Mutating a helical minibinder against an IS3 family transposase

The target is an IS3 family transposase from the Terrabacteria group, or possibly one domain of it.

Target sequence: MKEMEIQWEIRKKWRYFGKKGSKVFPNLVNREFKERKENEVLVTDITYIPFQNRFYYLSVIQDLYNNEIVSWNLSDRNNMKLVLDTVEDLNKKRNVHGTILHSDQGFQYTSKKYNKRLNKYGIKGSHSRKGNCLDNACVESFFSHFKTEMLYQTDCKTEEELIQAIETFMYEYNYKRFQKRLNHPCSS

Starting binder, 68 residues in three helices: DREMLIRLITLSKKLLSFFAKGEATEKMAFEGLEELVENYREAVGGEEAERTVRIMREIFRKTIKALQ

The predicted pose of the binder on its target:
Amino acid sequence: MKEMEIQWEIRKKWRYFGKKGSKVFPNLVNREFKERKENEVLVTDITYIPFQNRFYYLSVIQDLYNNEIVSWNLSDRNNMKLVLDTVEDLNKKRNVHGTILHSDQGFQYTSKKYNKRLNKYGIKGSHSRKGNCLDNACVESFFSHFKTEMLYQTDCKTEEELIQAIETFMYEYNYKRFQKRLNHPCSS
Amino acid sequence: DREMLIRLITLSKKLLSFFAKGEATEKMAFEGLEELVENYREAVGGEEAERTVRIMREIFRKTIKALQ
């Protein structure tokens, strides 16, 4: 019966909760990022933002060439619309025909509707392999900086204030990234 | 569908991490779980999805209780 198999799978993987919680990232990314071109490989992911006793969900698309955040959206729902809107915004801002858009294997990113939208724009979808964290290291680093430098430091009272604070952070982050790329490429 | 189950587990553990760190209330953690469950239900469907959702809710609730 599949119920017992389901319980076994859940309990087996649940065992690691609360043990060593930190994810160890490989320290191997330096030179590959220096050799890429703009709009060649982008990464997308969603992070959870606790705000006023609820979760908001921030979807971003990052260009691995210079770690620029090209597109983002905030929603109170973790659904297909969130990721589709983020890709639509990307398509409005960039020539993405032939671009690789990399993601994990999240529910939204593996859906037929999402992949159809990517094909419509000429975007080549890519997914992380199981256990391979290398491809997502830059976006995870971005989320860490975002949370510690913006979310923790800001006293927003409304969703509108949160959106404005995110807009300001994205602008300052991208400007600082542009300055650093001229002299100090992205590395961990 | 095993892959979808693994995703549900992984994302649910992320919610528990927020709760364990004091970054989310119990209410927030359960609301986050319901978003994940709905995504899972849409991806898998049928009675297999409903069995999985029931089991996940039970284990999640017990874990929240144990963390308090």

The binder starts out across two parts of the target. One is the N-terminal segment around Ile10, Lys13, Trp14 and Phe17. The other runs from strand residues Tyr48, Pro50 and Phe55, past loop residues Arg77 and Asn78, to Phe107 in a helix. Nothing here has been assayed: structures and effects on binding are all model predictions. Each mutant is built on the baseline, the best design so far, and mutations always refer to the binder.

1. Relative to the baseline, Lys13Arg with Ala24Met is predicted to bind far worse. Binder Lys13 hydrogen-bonds to the backbone of target Lys13 and lies against Trp14 and Phe17, while loop residue Ala24 rests on target Phe55. Both replacements are bulkier, but the mutant cannot be placed reliably, so crowding is only a guess.

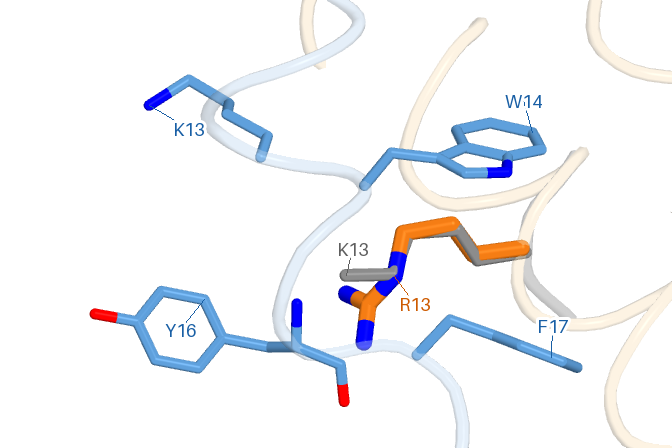
Lys13Arg overlaid on the baseline pose near target Lys13, Trp14 and Phe17, with the old side chain gray, the new one orange and target residues blue. Only one of the repeated predictions is pictured each time, with dashes for its possible hydrogen bonds; a bond that most other predictions lack is treated as absent in the text.

2. The Glu23Tyr and Tyr40His mutant is expected to bind much less avidly than the baseline. Loop residue Glu23 only grazes target Pro50, whereas Tyr40 in helix 2 sits against target Phe107. A smaller, more polar histidine might cover that ring poorly, though no dependable pose emerges to show it.

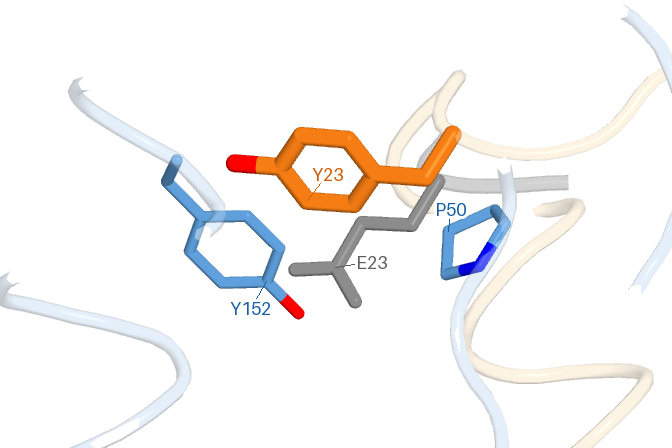
Glu23Tyr with target Pro50 and Tyr152.

3. Once Glu3Lys and Ala24Ser are made, the predicted interaction is essentially preserved. Position 3 in helix 1, previously just brushing target Gln105, now brings a positive charge near target Arg129, apparently at little cost. Serine at 24 loosens the contact with Phe55 but remains small.

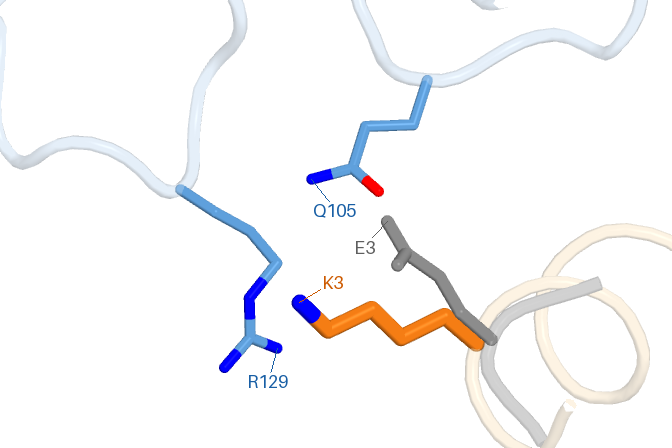
Glu3Lys with target Gln105 and Arg129.

4. Leu8Ile with Ala24Arg seems, in the model, strongly unfavorable to binding. Leu8 in helix 1 hardly reaches target Phe107, and the mutant has no trustworthy pose. As with methionine, a long side chain at 24 accompanies the loss, suggesting little room beside target Phe55.

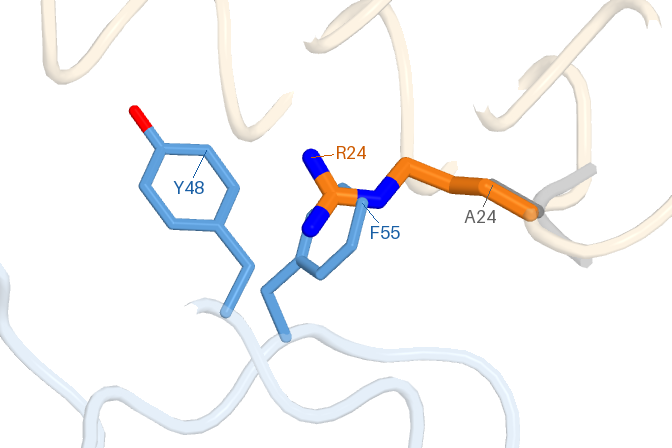
Ala24Arg overlaid on the baseline pose near target Tyr48 and Phe55.

5. Leu16Met with Glu48Gln is predicted to bind about as well as the baseline. Methionine keeps the leucine's hydrophobic contacts from helix 1 to target Trp14 and Phe17. Gln48 in helix 3 finds a backbone hydrogen bond to target Met1, but a chain end may be too mobile to reward it.

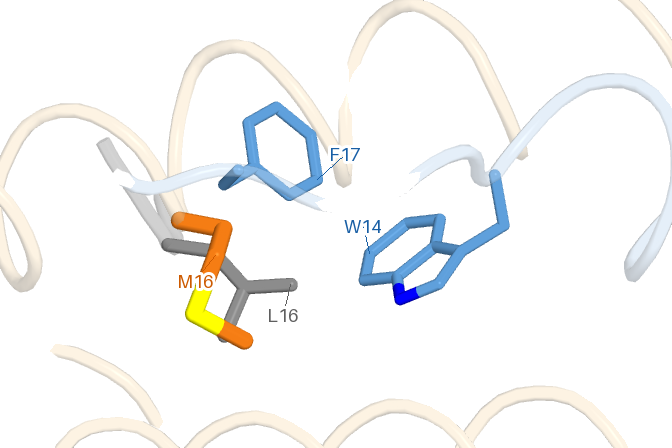
Leu16Met with target Trp14 and Phe17.

6. The Arg2Glu and Ala43Val mutant is expected to bind more avidly, and it becomes the baseline. At the start of helix 1, position 2 gives up a salt bridge to target Glu9 and settles against target Lys13, as nearby contacts rearrange. In helix 2, valine packs against target Phe107, which alanine scarcely reached. Extra hydrophobic cover on that ring is a plausible gain, though the two mutations cannot be separated.

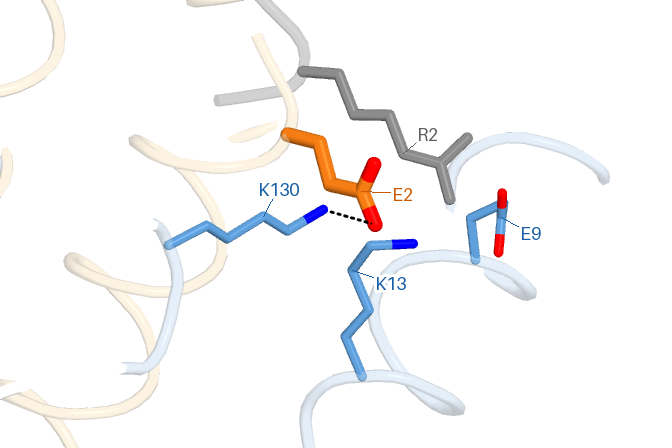
Arg2Glu with target Glu9, Lys13 and Lys130.

7. With Lys13Leu and Thr25Gln in place, the predicted interaction is severely undermined. Binder Lys13 now hydrogen-bonds to the backbone of target Trp14 and Phe17, which a leucine side chain cannot do. Loop residue Thr25 only skims target Asn53. The mutant's placement is too uncertain to assign a cause.

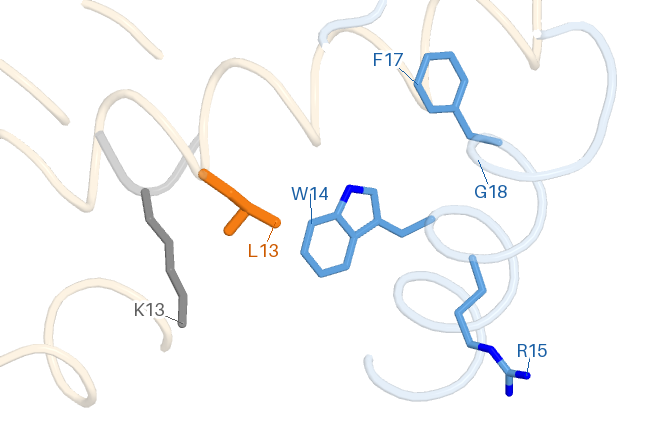
Lys13Leu with target Trp14, Arg15, Phe17 and Gly18.

8. It seems from the model that Lys13Val with Val43Leu is unfavorable to binding. Valine lies against target Ile10, Lys13 and Trp14 but forfeits the backbone hydrogen bonds. Leu43 keeps target Phe107 and adds Ser111. All three substitutions at 13 appear in losing mutants, hinting that lysine's particular reach and amino group suit this pose.

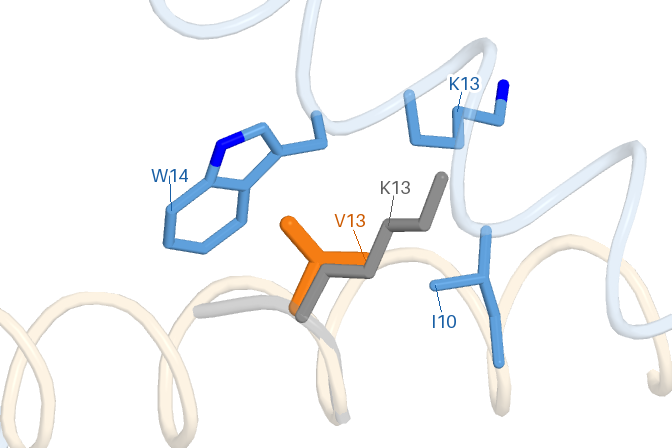
Lys13Val with target Ile10, Lys13 and Trp14, the old binder overlaid on the new pose.

9. Relative to the baseline, Glu2Asp with Leu8Met is predicted to bind much the same. Aspartate stays against target Lys13, and methionine retains the contact Leu8 now makes with target Phe107. Both swaps conserve chemical character as well as partners.

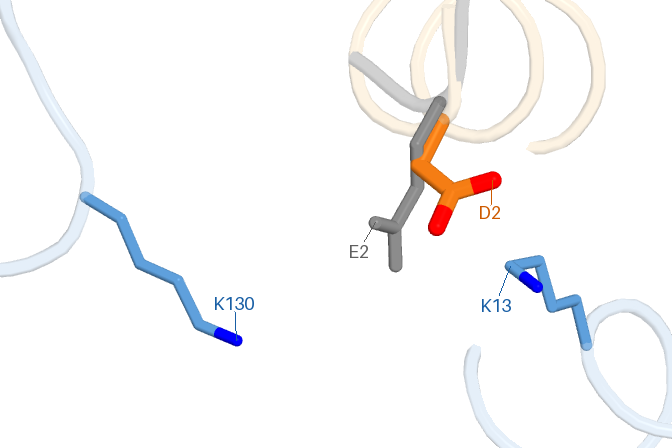
Glu2Asp with target Lys13 and Lys130.

10. The Ile6Gln and Asn39Leu mutant is expected to bind roughly as the baseline does. Position 6 in helix 1 loses target Phe17. In helix 2, Leu39 trades a hydrogen bond to the target's Asn78 backbone for broader packing against Asn78, Asn79, Phe107 and Gln108. The gains and losses may simply cancel.

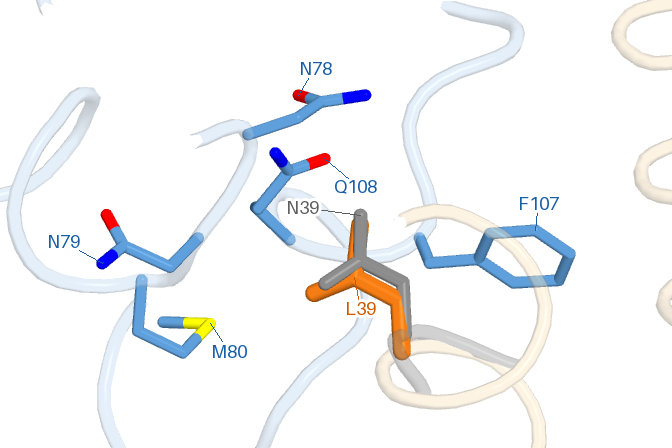
Asn39Leu with target Asn78, Asn79, Phe107 and Gln108.

11. Once Ile9Met and Lys14Ala are made in helix 1, the modelled interaction is weakened. Met9 keeps target Lys13, Trp14 and Phe17 and adds Ile10, while alanine loses the lysine's faint touch on target Tyr48. These small shifts do not readily explain the result.

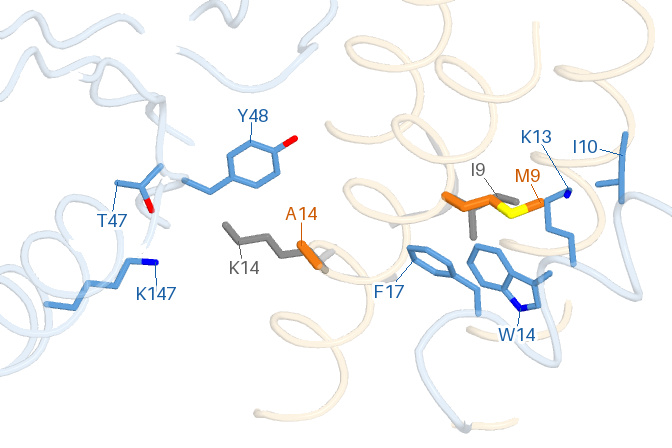
Ile9Met and Lys14Ala with target Ile10, Trp14, Phe17 and Tyr48.

12. Met4Asn with Glu35Asp appears favorable to predicted binding, and both are carried forward. Asn4 in helix 1 keeps target Phe107 but lets go of Gln105. Asp35 in helix 2 retains the salt bridge to target Arg77 and the hydrogen bond to the Asn78 backbone, and now also nestles against Asn78. The shorter acid may fit this loop more snugly. Binder Lys14 also comes to rest on target Tyr48.

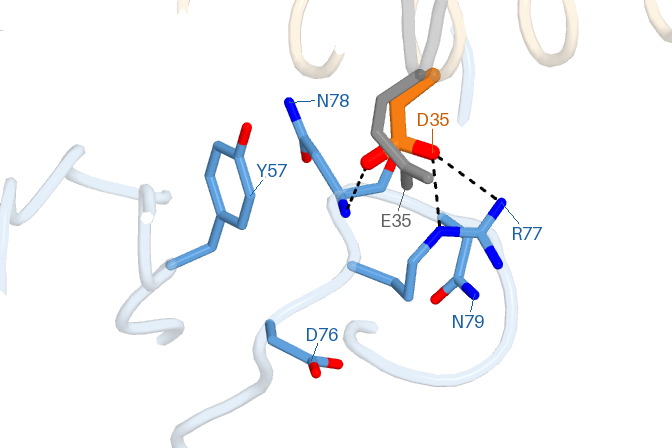
Glu35Asp with target Arg77, Asn78 and Asn79.

13. Gly32Val with Asn39Gln is predicted to bind far worse than the baseline. Gln39 keeps the asparagine's partners. Val32 in helix 2 presses against target Tyr48, Phe55 and Tyr57, where glycine barely met Tyr57. Meanwhile binder Lys14, Leu15 and Phe18 lose Tyr48, Phe55 and Pro50, respectively, so the valine may be wedging helix 1 off the strands.

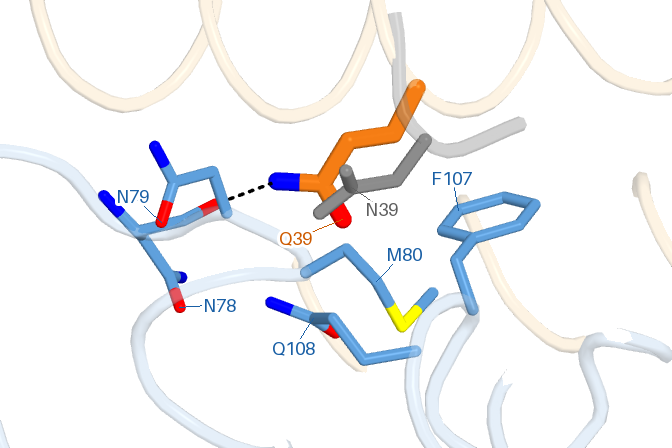
Asn39Gln with target Asn78, Phe107 and Gln108.

14. The Ala24Leu and Lys62Arg mutant is expected to bind far less avidly. Lys62 in helix 3 sits near target Arg11, and arginine would keep that like-charge pairing. No reliable pose is found, as with every large residue tried at 24. Although none was tested alone, a tight space against target Phe55 is the simplest reading.

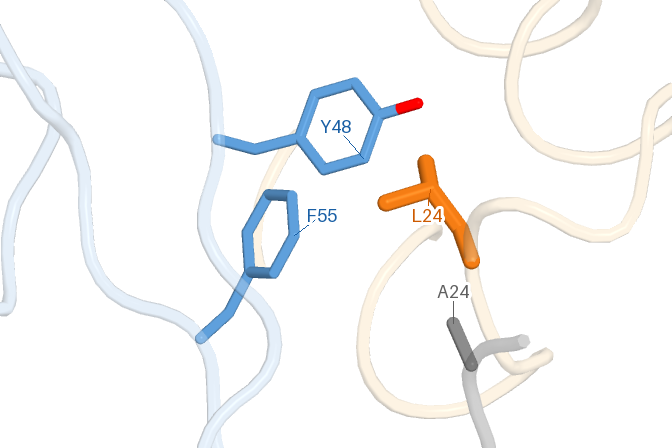
Ala24Leu with target Tyr48 and Phe55.

15. Once Arg7Ile and Asn39Phe are made, the computed interaction is greatly weakened. Ile7 in helix 1 still touches target Gly106 and Phe107 but loses arginine's hydrogen bond to the Gln105 backbone. Phe39 spreads over target Asn78, Asn79, Met80, Phe107 and Gln108 while losing the bond to Asn78. Since Leu39 was tolerated without that bond, the ring's bulk or the loss at 7 is the likelier cause.

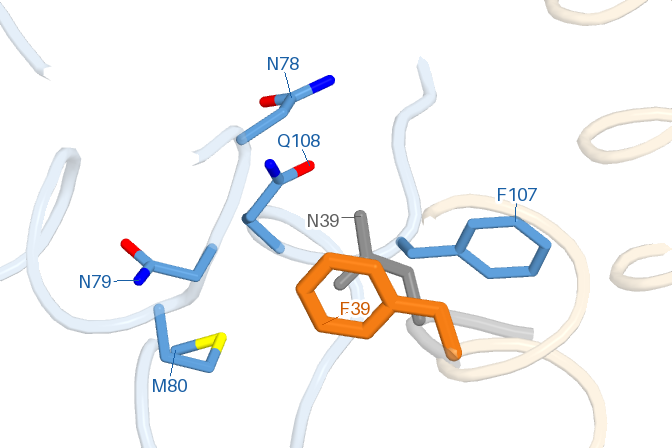
Asn39Phe with target Asn78, Met80, Phe107 and Gln108.

16. In the model, Arg7Lys with Thr52Val seems largely inconsequential for binding. Lysine preserves the hydrogen bond to the target's Gln105 backbone, consistent with a need for a long donor here. Val52 in helix 3 meets target Ile10 just as the similarly shaped threonine does.

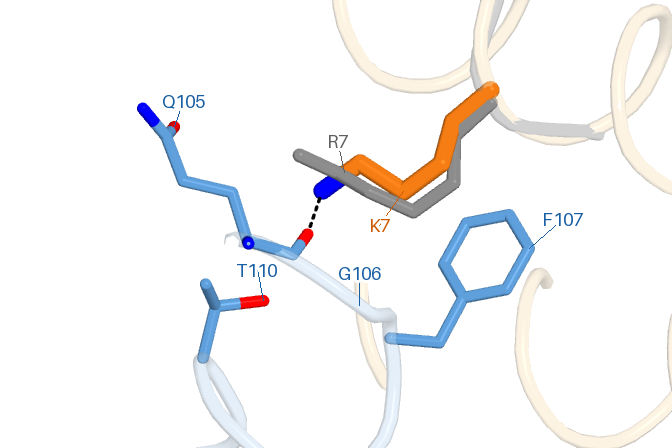
Arg7Lys with target Gln105, Gly106 and Phe107.

17. Relative to the baseline, Leu5Phe with Leu15Pro is predicted to bind better, and both are kept. Leu5 lay against target Ile10 and Lys13, but Phe5 has no steady partner. Pro15 keeps target Tyr48 and releases Phe55. The binder shifts away from the N-terminal segment, and binder Arg7 and Asn39 gain hydrogen bonds to target Thr110 and Gln108, respectively. Proline may bend helix 1 into this arrangement, but neither mutation can be credited alone.

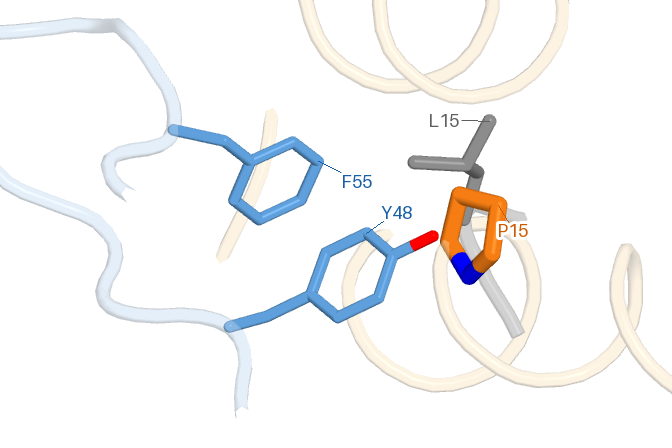
Leu15Pro with target Tyr48 and Phe55.

This last mutant is the best overall, with a confidently modelled interface and much better predicted binding than the start. It carries Arg2Glu, Met4Asn, Leu5Phe, Leu15Pro, Glu35Asp and Ala43Val.

Final sequence: DEENFIRLITLSKKPLSFFAKGEATEKMAFEGLEDLVENYREVVGGEEAERTVRIMREIFRKTIKALQ

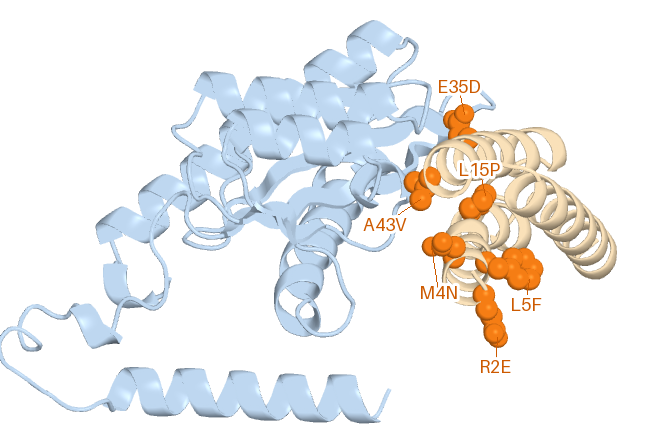
The final complex, target pale blue and binder pale orange, with side chains that differ from the start as orange spheres.

The predictions favor a binder that surrounds target Phe107, here with Leu8, Leu11, Tyr40 and Val43, flanked by Asn4 and Arg7. On the strands, they favor hydrophobic cover of target Tyr48, Pro50 and Phe55, supplied by binder Phe18, Met28, Pro15 and the stem of Lys14. The favored polar anchors are a long donor at 7 for the target's Gln105 backbone, a short acid at 35 for Arg77 and the Asn78 backbone, and asparagine at 39 for Asn78 and Gln108, although leucine was tolerated there in an earlier pose.

With the caveat that every mutation came in a pair, the predictions argue against bulk at 24 or 32, a hydrophobe at 7, and glutamine or phenylalanine at 39. Replacing binder Lys13 also fared poorly while it faced the target's N-terminal segment, but the final design makes no steady contact with that segment at all.